# Fitting a minibinder to an excisionase-family protein

How does a small protein grip a surface that mixes oily helices, charged side chains and an exposed strand edge? Each calls for different chemistry. That is the problem posed by our target, an excisionase-family DNA-binding protein from Pseudonocardiaceae, or possibly one domain of it. All structures and outcomes here are computed, and none has been confirmed by experiment.

Target sequence: MSTTLDQRTVLPPDESELREELERLADVLHARTVDRPLTRVARLVGPDGGQVELPEELYQLLLQVVDDLNNGLAVVIQPSNAVLTTQEAADLLHISRPTLVKLLERGEIEYHKVGRHRRIYLRDVLEYDERVRHEREAALDEMARESAHDGTSDRMTGFISTR

Starting binder, 66 residues: SSEELRRLMEEAAALALAVALIMKAAGFPPGQKWAMEVEDKRTGLEATATFVVNEDGSISIEVRPN

The predicted pose of the binder on its target:
């Protein structure tokens, strides 16, 4: 297995019919995030007839996945305690491995060693990514004139760590 | 009401679509029939979305009230 992250990445669908259905469902779901009744229960039924009731947290996560995909975001699902190599962390941040190592050495991302290998928790990588994104947004707001955001740029990251 | 049932059917479809897309990405075997059942305990309304990730990677979803 060359990389473990590709198997857990959900991409927006390519088919126009499925994209239109996704768009319609996401519109309906936006109306529900504030007003969903607590009395609703969902069950997943397998091909063998086995059933499992979805816990509320999973129910909400699945609805969020639909919304993120409709906004054109890829969704990556990983346990928050996942441990990455330096290459995997660099790949996730879209930077070179030497650049990642510099970040680790400067203490900008927490890491630990198991033997001679650096191990980085996924949570720590995502916290760095969010911090950098926030700092970039703040810098752009400071430099921007009145119309810099145009009021419609809701580029959300569908990148959620679960615990 | 018919509006409540319609909304329940749409919720079942959304959950089914999310699961189907996740199964496709995770490499679950295609061609198997799955279902998402959603029930509102207060009203007794129920809807089922059956779905299949097809061999060509497309997703088929059919929703019906119970």
């Amino acid at each position: 297995m060359s990389t473990t992250l590709d198997q857990r990445t959900v991409l927006p669908p390519d088919e126009s019919e499925l994209r239109e259905e996704l768009e319609r469902l996401a519109d309906v779901l936006h109306a529900r995030t504030v007003d969903r009744p607590l009395t609703r229960v969902a069950r997943l039924v397998g091909p063998d007839g086995g059933q499992v009731e979805l816990p509320e947290e999973l129910y909400q996560l699945l609805l969020q996945v639909v919304d993120d995909l409709n906004n054109g975001l890829a969704v990556v699902i990983q346990p928050s305690n996942a441990v990455l190599t330096t290459q995997e962390a660099a790949d996730l941040l879209h930077i070179s491995r030497p650049t990642l190592v510099k970040l680790l050495e400067r203490g900008e991302i927490e890491y630990h060693k198991v033997g001679r290998h650096r191990r980085i928790y996924l949570r720590d990588v995502l916290e760095y990514d969010e911090r950098v994104r926030h700092e970039r947004e703040a810098a752009l707001d400071e430099m921007a004139r009145e119309s810099a955001h145009d009021g419609t740029s809701d580029r959300m990251t569908g990148f959620i760590s679960t615990r | 009401s018919s509006e409540e049932l319609r909304r329940l059917m749409e919720e079942a479809a959304a959950l089914a679509l999310a699961v189907a897309l996740i199964m496709k990405a995770a490499g679950f075997p295609p061609g198997q029939k799955w279902a998402m059942e959603v029930e509102d305990k207060r009203t007794g309304l129920e809807a089922t979305a059956t779905f299949v990730v097809n061999e060509d990677g497309s997703i088929s979803i059919e929703v019906r009230p119970n």

The binder lays its first helix against the target's helices and pairs its first strand with a target strand. Every swap is made in the binder, and each variant is built on, and compared with, the best design so far.

## Ile22Glu and Arg42His

When Ile22Glu and Arg42His are modeled together, the complex is destabilized. Binder helix residue Ile22 rests on target Ile77, whereas glutamate finds no steady partner, and the pose shifts. In a binder loop, His42 keeps contact with target Thr39. The lost hydrophobic contact is a plausible cause, though neither swap is tested alone.

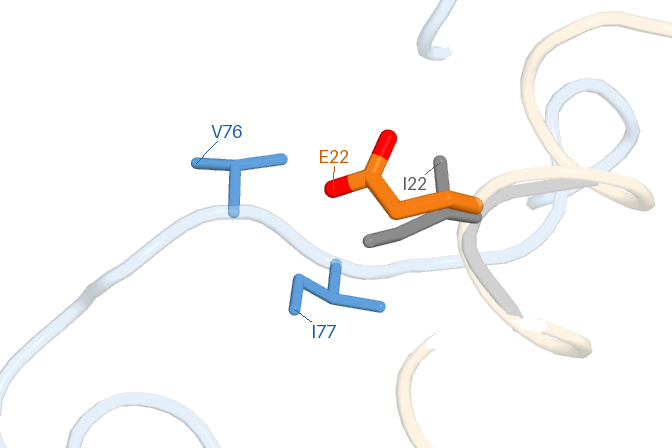
Ile22Glu near target Val76 and Ile77, with the old binder laid onto the new pose, the old side chain gray, the new one orange and target residues blue. In every panel, a dashed line is a polar contact in that particular model; the text follows the consensus of the predictions, so the two can differ.

## Ala18Tyr

The Ala18Tyr swap compromises predicted affinity. The helix's small alanine sits against target Leu62 and Val65. Tyrosine instead reaches target Leu22, Leu25, Leu29 and Val66 and hydrogen-bonds to the target backbone, while binder Leu15 loses target Leu62. The ring seems too large to preserve the original fit.

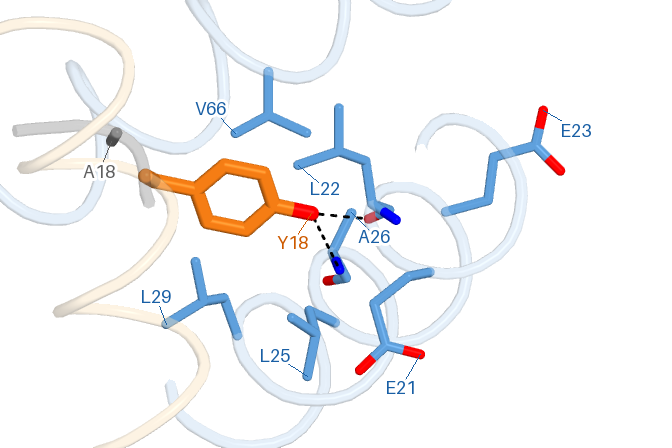
Ala18Tyr among target Leu22, Leu25, Ala26, Leu29 and Val66.

## Glu37Val

Per the model, Glu37Val probably leaves recognition of the target intact. This strand position gives up its salt bridge to target Arg43 but keeps the backbone hydrogen bond, suggesting that strand pairing matters more than charge. The starting design stays.

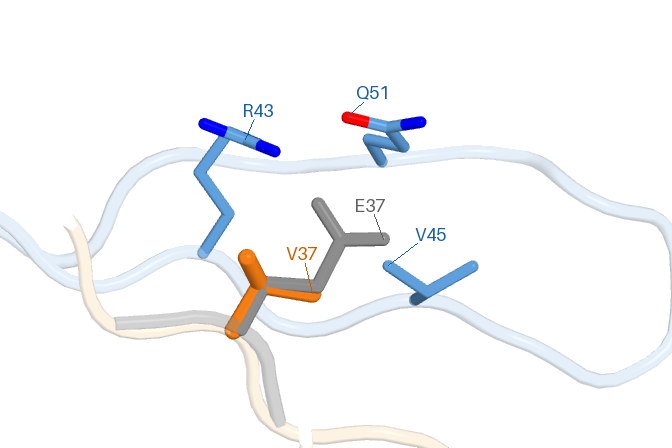
Glu37Val beside target Arg43 and Val45.

## Glu11Lys, Ala14Met and Phe51Ile

With Glu11Lys, Ala14Met and Phe51Ile, predicted affinity is far lower. The original residues meet target Arg32 and Arg40, Leu25 and Leu29, and Leu44, respectively. Lysine could be repelled by the arginines and methionine could crowd the helices, but the variant has no reliable pose to show either.

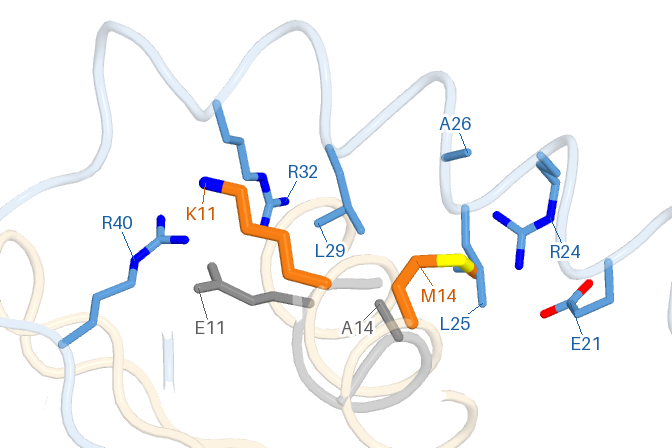
Glu11Lys and Ala14Met laid onto the earlier design's pose, near target Leu25, Leu29, Arg32 and Arg40.

## Leu8Ala and Leu15Asp

Modeling Leu8Ala with Leu15Asp severely destabilizes the complex, leaving its arrangement uncertain. Binder Leu8 lies against target Arg40, and Leu15 against target Tyr59, Leu62 and Leu63. Burying a charge in that oily patch is the likelier problem, though the alanine may contribute.

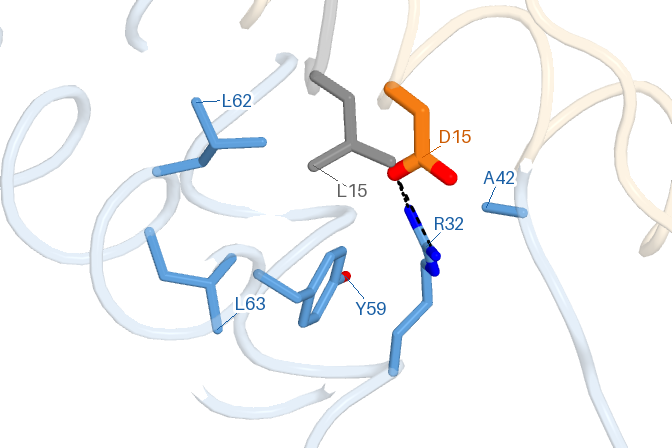
Leu15Asp near target Tyr59, Leu62 and Leu63.

## Glu10Asp, Met23Leu and Glu39Met

Together, Glu10Asp, Met23Leu and Glu39Met spare predicted affinity. On the binder helix, Asp10 retains the salt bridge to target Arg24, and position 23 has little contact either way. On the strand, Met39 loses a salt bridge to target Arg43 but still pairs with the backbone of target Val41. None is kept.

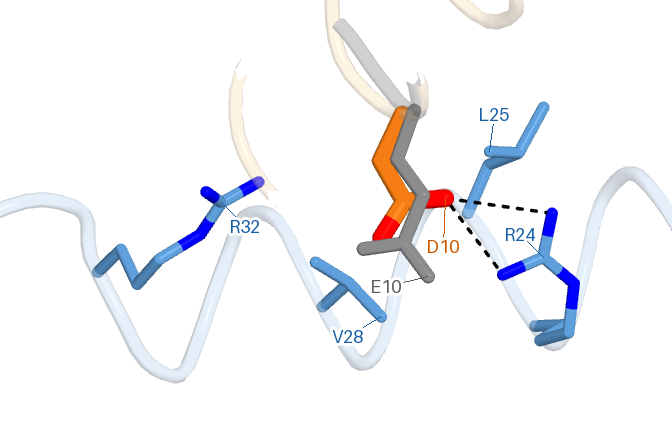
Glu10Asp beside target Arg24, Leu25 and Val28.

## Ala35Val

According to the model, Ala35Val probably makes little difference to recognition. Both residues touch target Val45 and hydrogen-bond to its backbone. Valine suits strands but finds no new partner here, and alanine stays.

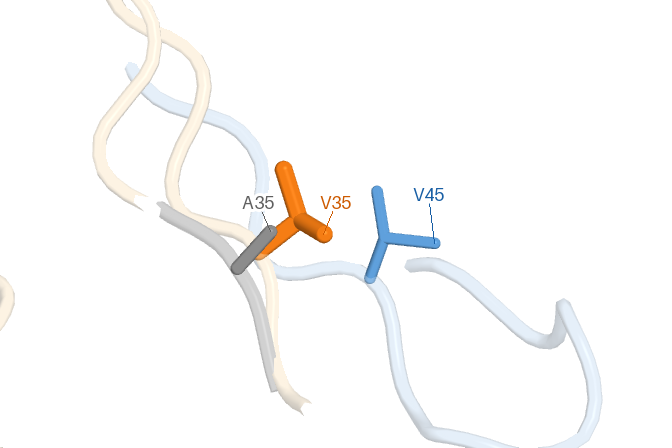
Ala35Val against target Val45.

## Arg7Trp and Lys24Arg

The Arg7Trp and Lys24Arg variant seems to have higher affinity in the model. Neither original helix residue has a steady partner. Now binder Trp7 lies against target Leu29, Arg32 and Arg40, and binder Arg24 forms a salt bridge with target Glu15. Broad aromatic rings pack well against arginine, but either swap could explain the gain. Both carry forward.

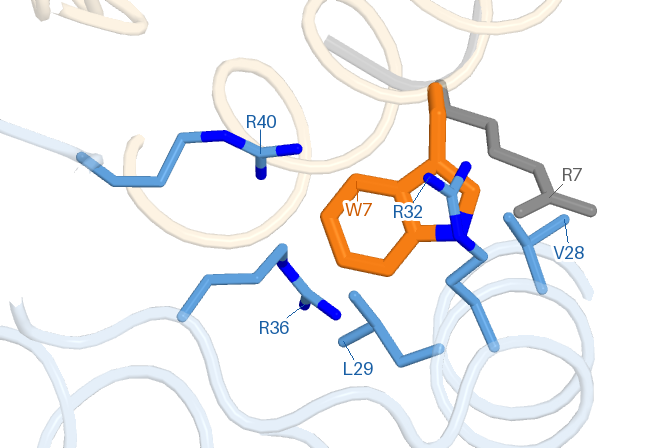
Arg7Trp among target Val28, Leu29, Arg32, Arg36 and Arg40.

## Gln32Tyr and Arg42Ser

When Gln32Tyr and Arg42Ser are modeled, the complex is essentially unaffected. These binder loop positions still touch target Pro47 and Thr39, respectively, so neither seems to need its original side chain. The pair is set aside.

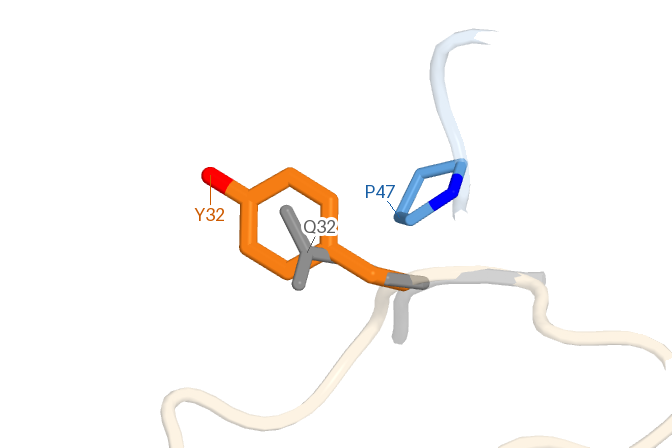
Gln32Tyr beside target Pro47.

## Glu10Ala, Leu17Ala and Arg24Tyr

Combining Glu10Ala, Leu17Ala and Arg24Tyr compromises computed affinity. The binder helix loses its salt bridges to target Arg24 and Glu15. Where Leu17 covered target Leu22 and Leu25, alanine only grazes Leu22. Any of these losses could be responsible.

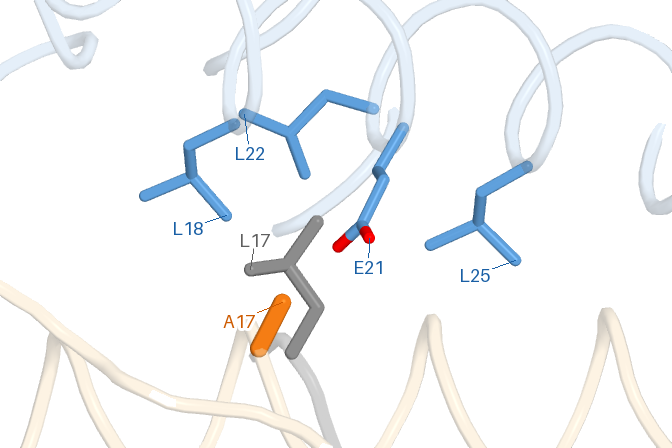
Leu17Ala near target Leu18, Leu22 and Leu25.

## Leu8Val and Ala18Val

Per the model, Leu8Val with Ala18Val probably impairs recognition. Binder Val8 hardly reaches target Arg40, while Val18 trades target Leu62 for Val66. Binder Glu10 also loses its salt bridge. As with tyrosine, extra bulk at position 18 may unsettle the helix, although the shorter residue at 8 could share the blame.

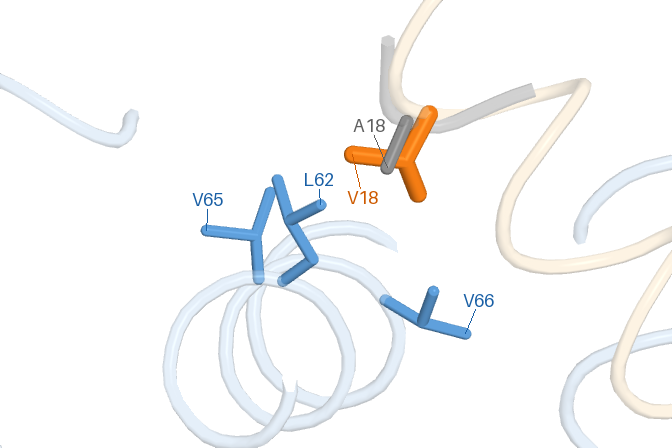
Ala18Val against target Leu62, Val65 and Val66.

## Leu17Val

For Leu17Val alone, predicted affinity is lower. Valine keeps target Leu22 but exchanges Leu25 for Leu18, and binder Trp7 slips off target Leu29. Leucine's longer reach and greater preference for helices may both matter.

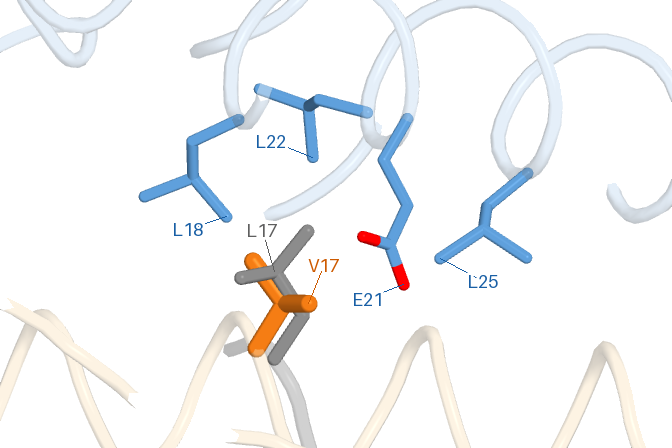
Leu17Val among target Leu18, Leu22 and Leu25.

## Lys41Leu and Phe51Tyr

Modeling Lys41Leu with Phe51Tyr leaves the complex about as stable. Binder loop residue 41 keeps its backbone hydrogen bond to target Thr39, which needs no particular side chain. On the second strand, Tyr51 only brushes target Leu44, where phenylalanine packed. Neither is adopted.

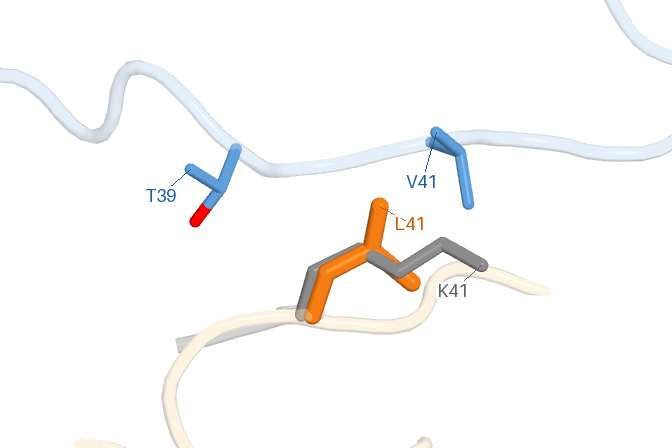
Lys41Leu beside target Thr39 and Val41.

## Glu11Ser and Glu39Met

The Glu11Ser and Glu39Met pair compromises predicted affinity. Binder Glu11 forms salt bridges with target Arg36 and Arg40 and hydrogen-bonds to target Tyr59, whereas serine makes only glancing contacts. Met39 preserves strand pairing and was tolerated earlier, so suspicion falls on serine.

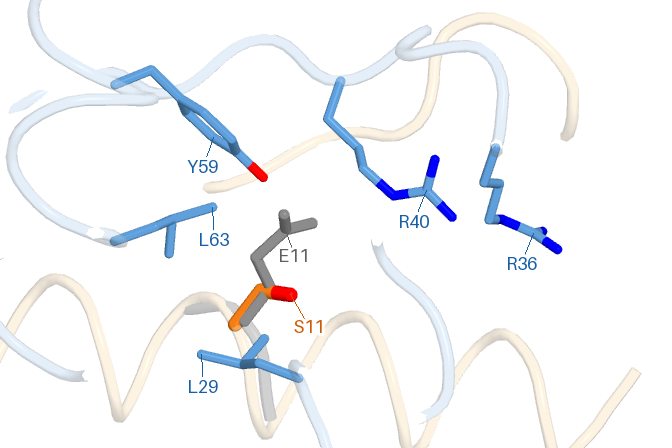
Glu11Ser near target Leu29, Arg36, Arg40 and Tyr59.

## Leu15Pro

The model suggests that Leu15Pro probably enhances recognition. Proline keeps target Tyr59 and Leu62 but leaves Leu63. Binder Glu11 now bonds to that tyrosine through its backbone, and binder Ala14 regains target Leu29.

Proline usually disrupts helices because it cannot donate a hydrogen bond to the residue four places earlier. Here, that may free the carbonyl of binder residue 11 for the tyrosine. The swap carries forward.

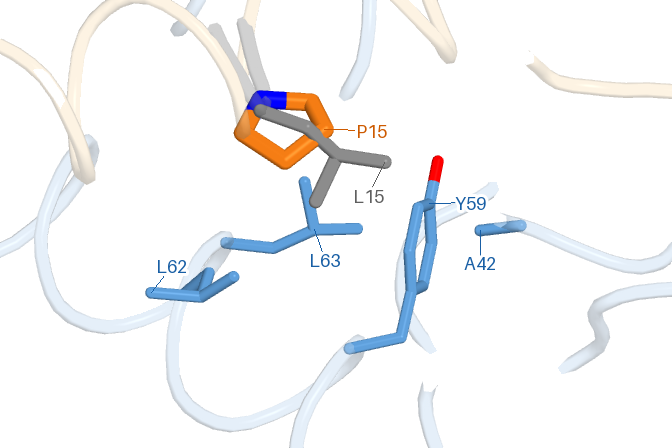
Leu15Pro near target Tyr59, Leu62 and Leu63.

## Glu10Asp, Glu11Ile and Lys33Met

With Glu10Asp, Glu11Ile and Lys33Met, expected affinity is higher. Binder Asp10 holds target Arg24 and adds Leu25, while loop residue 33 remains peripheral. Binder Ile11 gives up salt bridges to target Arg32 and Arg40 but keeps the backbone bond to Tyr59. Nearby, binder Glu4 picks up target Arg32, and Trp7 gains target Thr33 and Val34.

Position 11 thus seems not to need an acid in this setting, although no swap can be credited alone. All three carry forward.

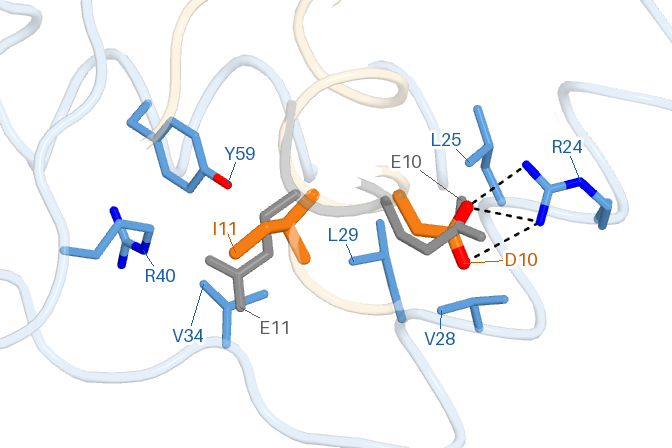
Glu11Ile and Glu10Asp near target Arg24, Leu25, Val28, Arg40 and Tyr59.

## Met36Val, Glu37Arg and Glu39Met

When Met36Val, Glu37Arg and Glu39Met are modeled, stability is about unchanged. Binder Val36 loosens contact with target Leu54, and Met39 drops the salt bridge to target Arg43. Backbone bonds to target Val41 and Arg43 persist, which may explain the tolerance. These swaps are not kept.

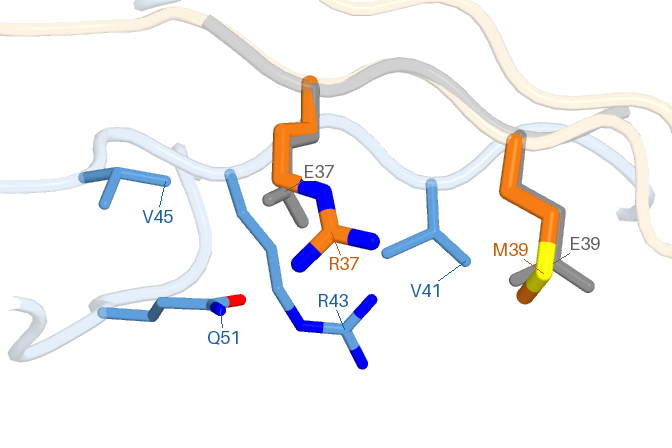
Glu37Arg and Glu39Met along target Val41, Arg43 and Val45.

## What this target wants

The best design overall carries Arg7Trp, Glu10Asp, Glu11Ile, Leu15Pro, Lys24Arg and Lys33Met. It has a confidently modeled interface and is predicted to bind far better than the start.

Final sequence: SSEELRWLMDIAAAPALAVALIMRAAGFPPGQMWAMEVEDKRTGLEATATFVVNEDGSISIEVRPN

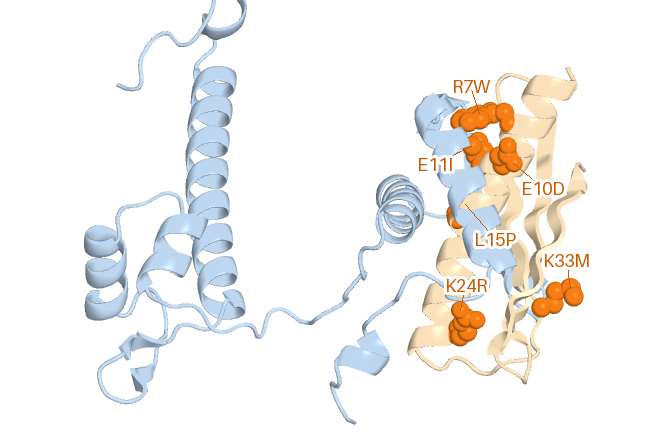
The final complex, with the target pale blue, the binder pale orange and side chains that differ from the start shown as orange spheres.

The predictions favor a closely fitted, largely nonpolar binder helix. That means leucine at 17 against target Leu22, a small alanine at 18 against target Leu62 and Val65, and proline at 15 beside target Tyr59, which bonds to the backbone of binder Ile11. Around this core, the favored design has tryptophan at 7, an acid at 10 facing target Arg24, and arginine at 24 facing target Glu15, though these were only changed in combination.

Binder positions 35, 37, 39 and 41 hold the target's strand edge through backbone bonds and appear to accept varied side chains. The predictions argue against shortening residue 17 or enlarging residue 18. Less certainly, they disfavor acids at 15 and 22, and lysine or serine at 11.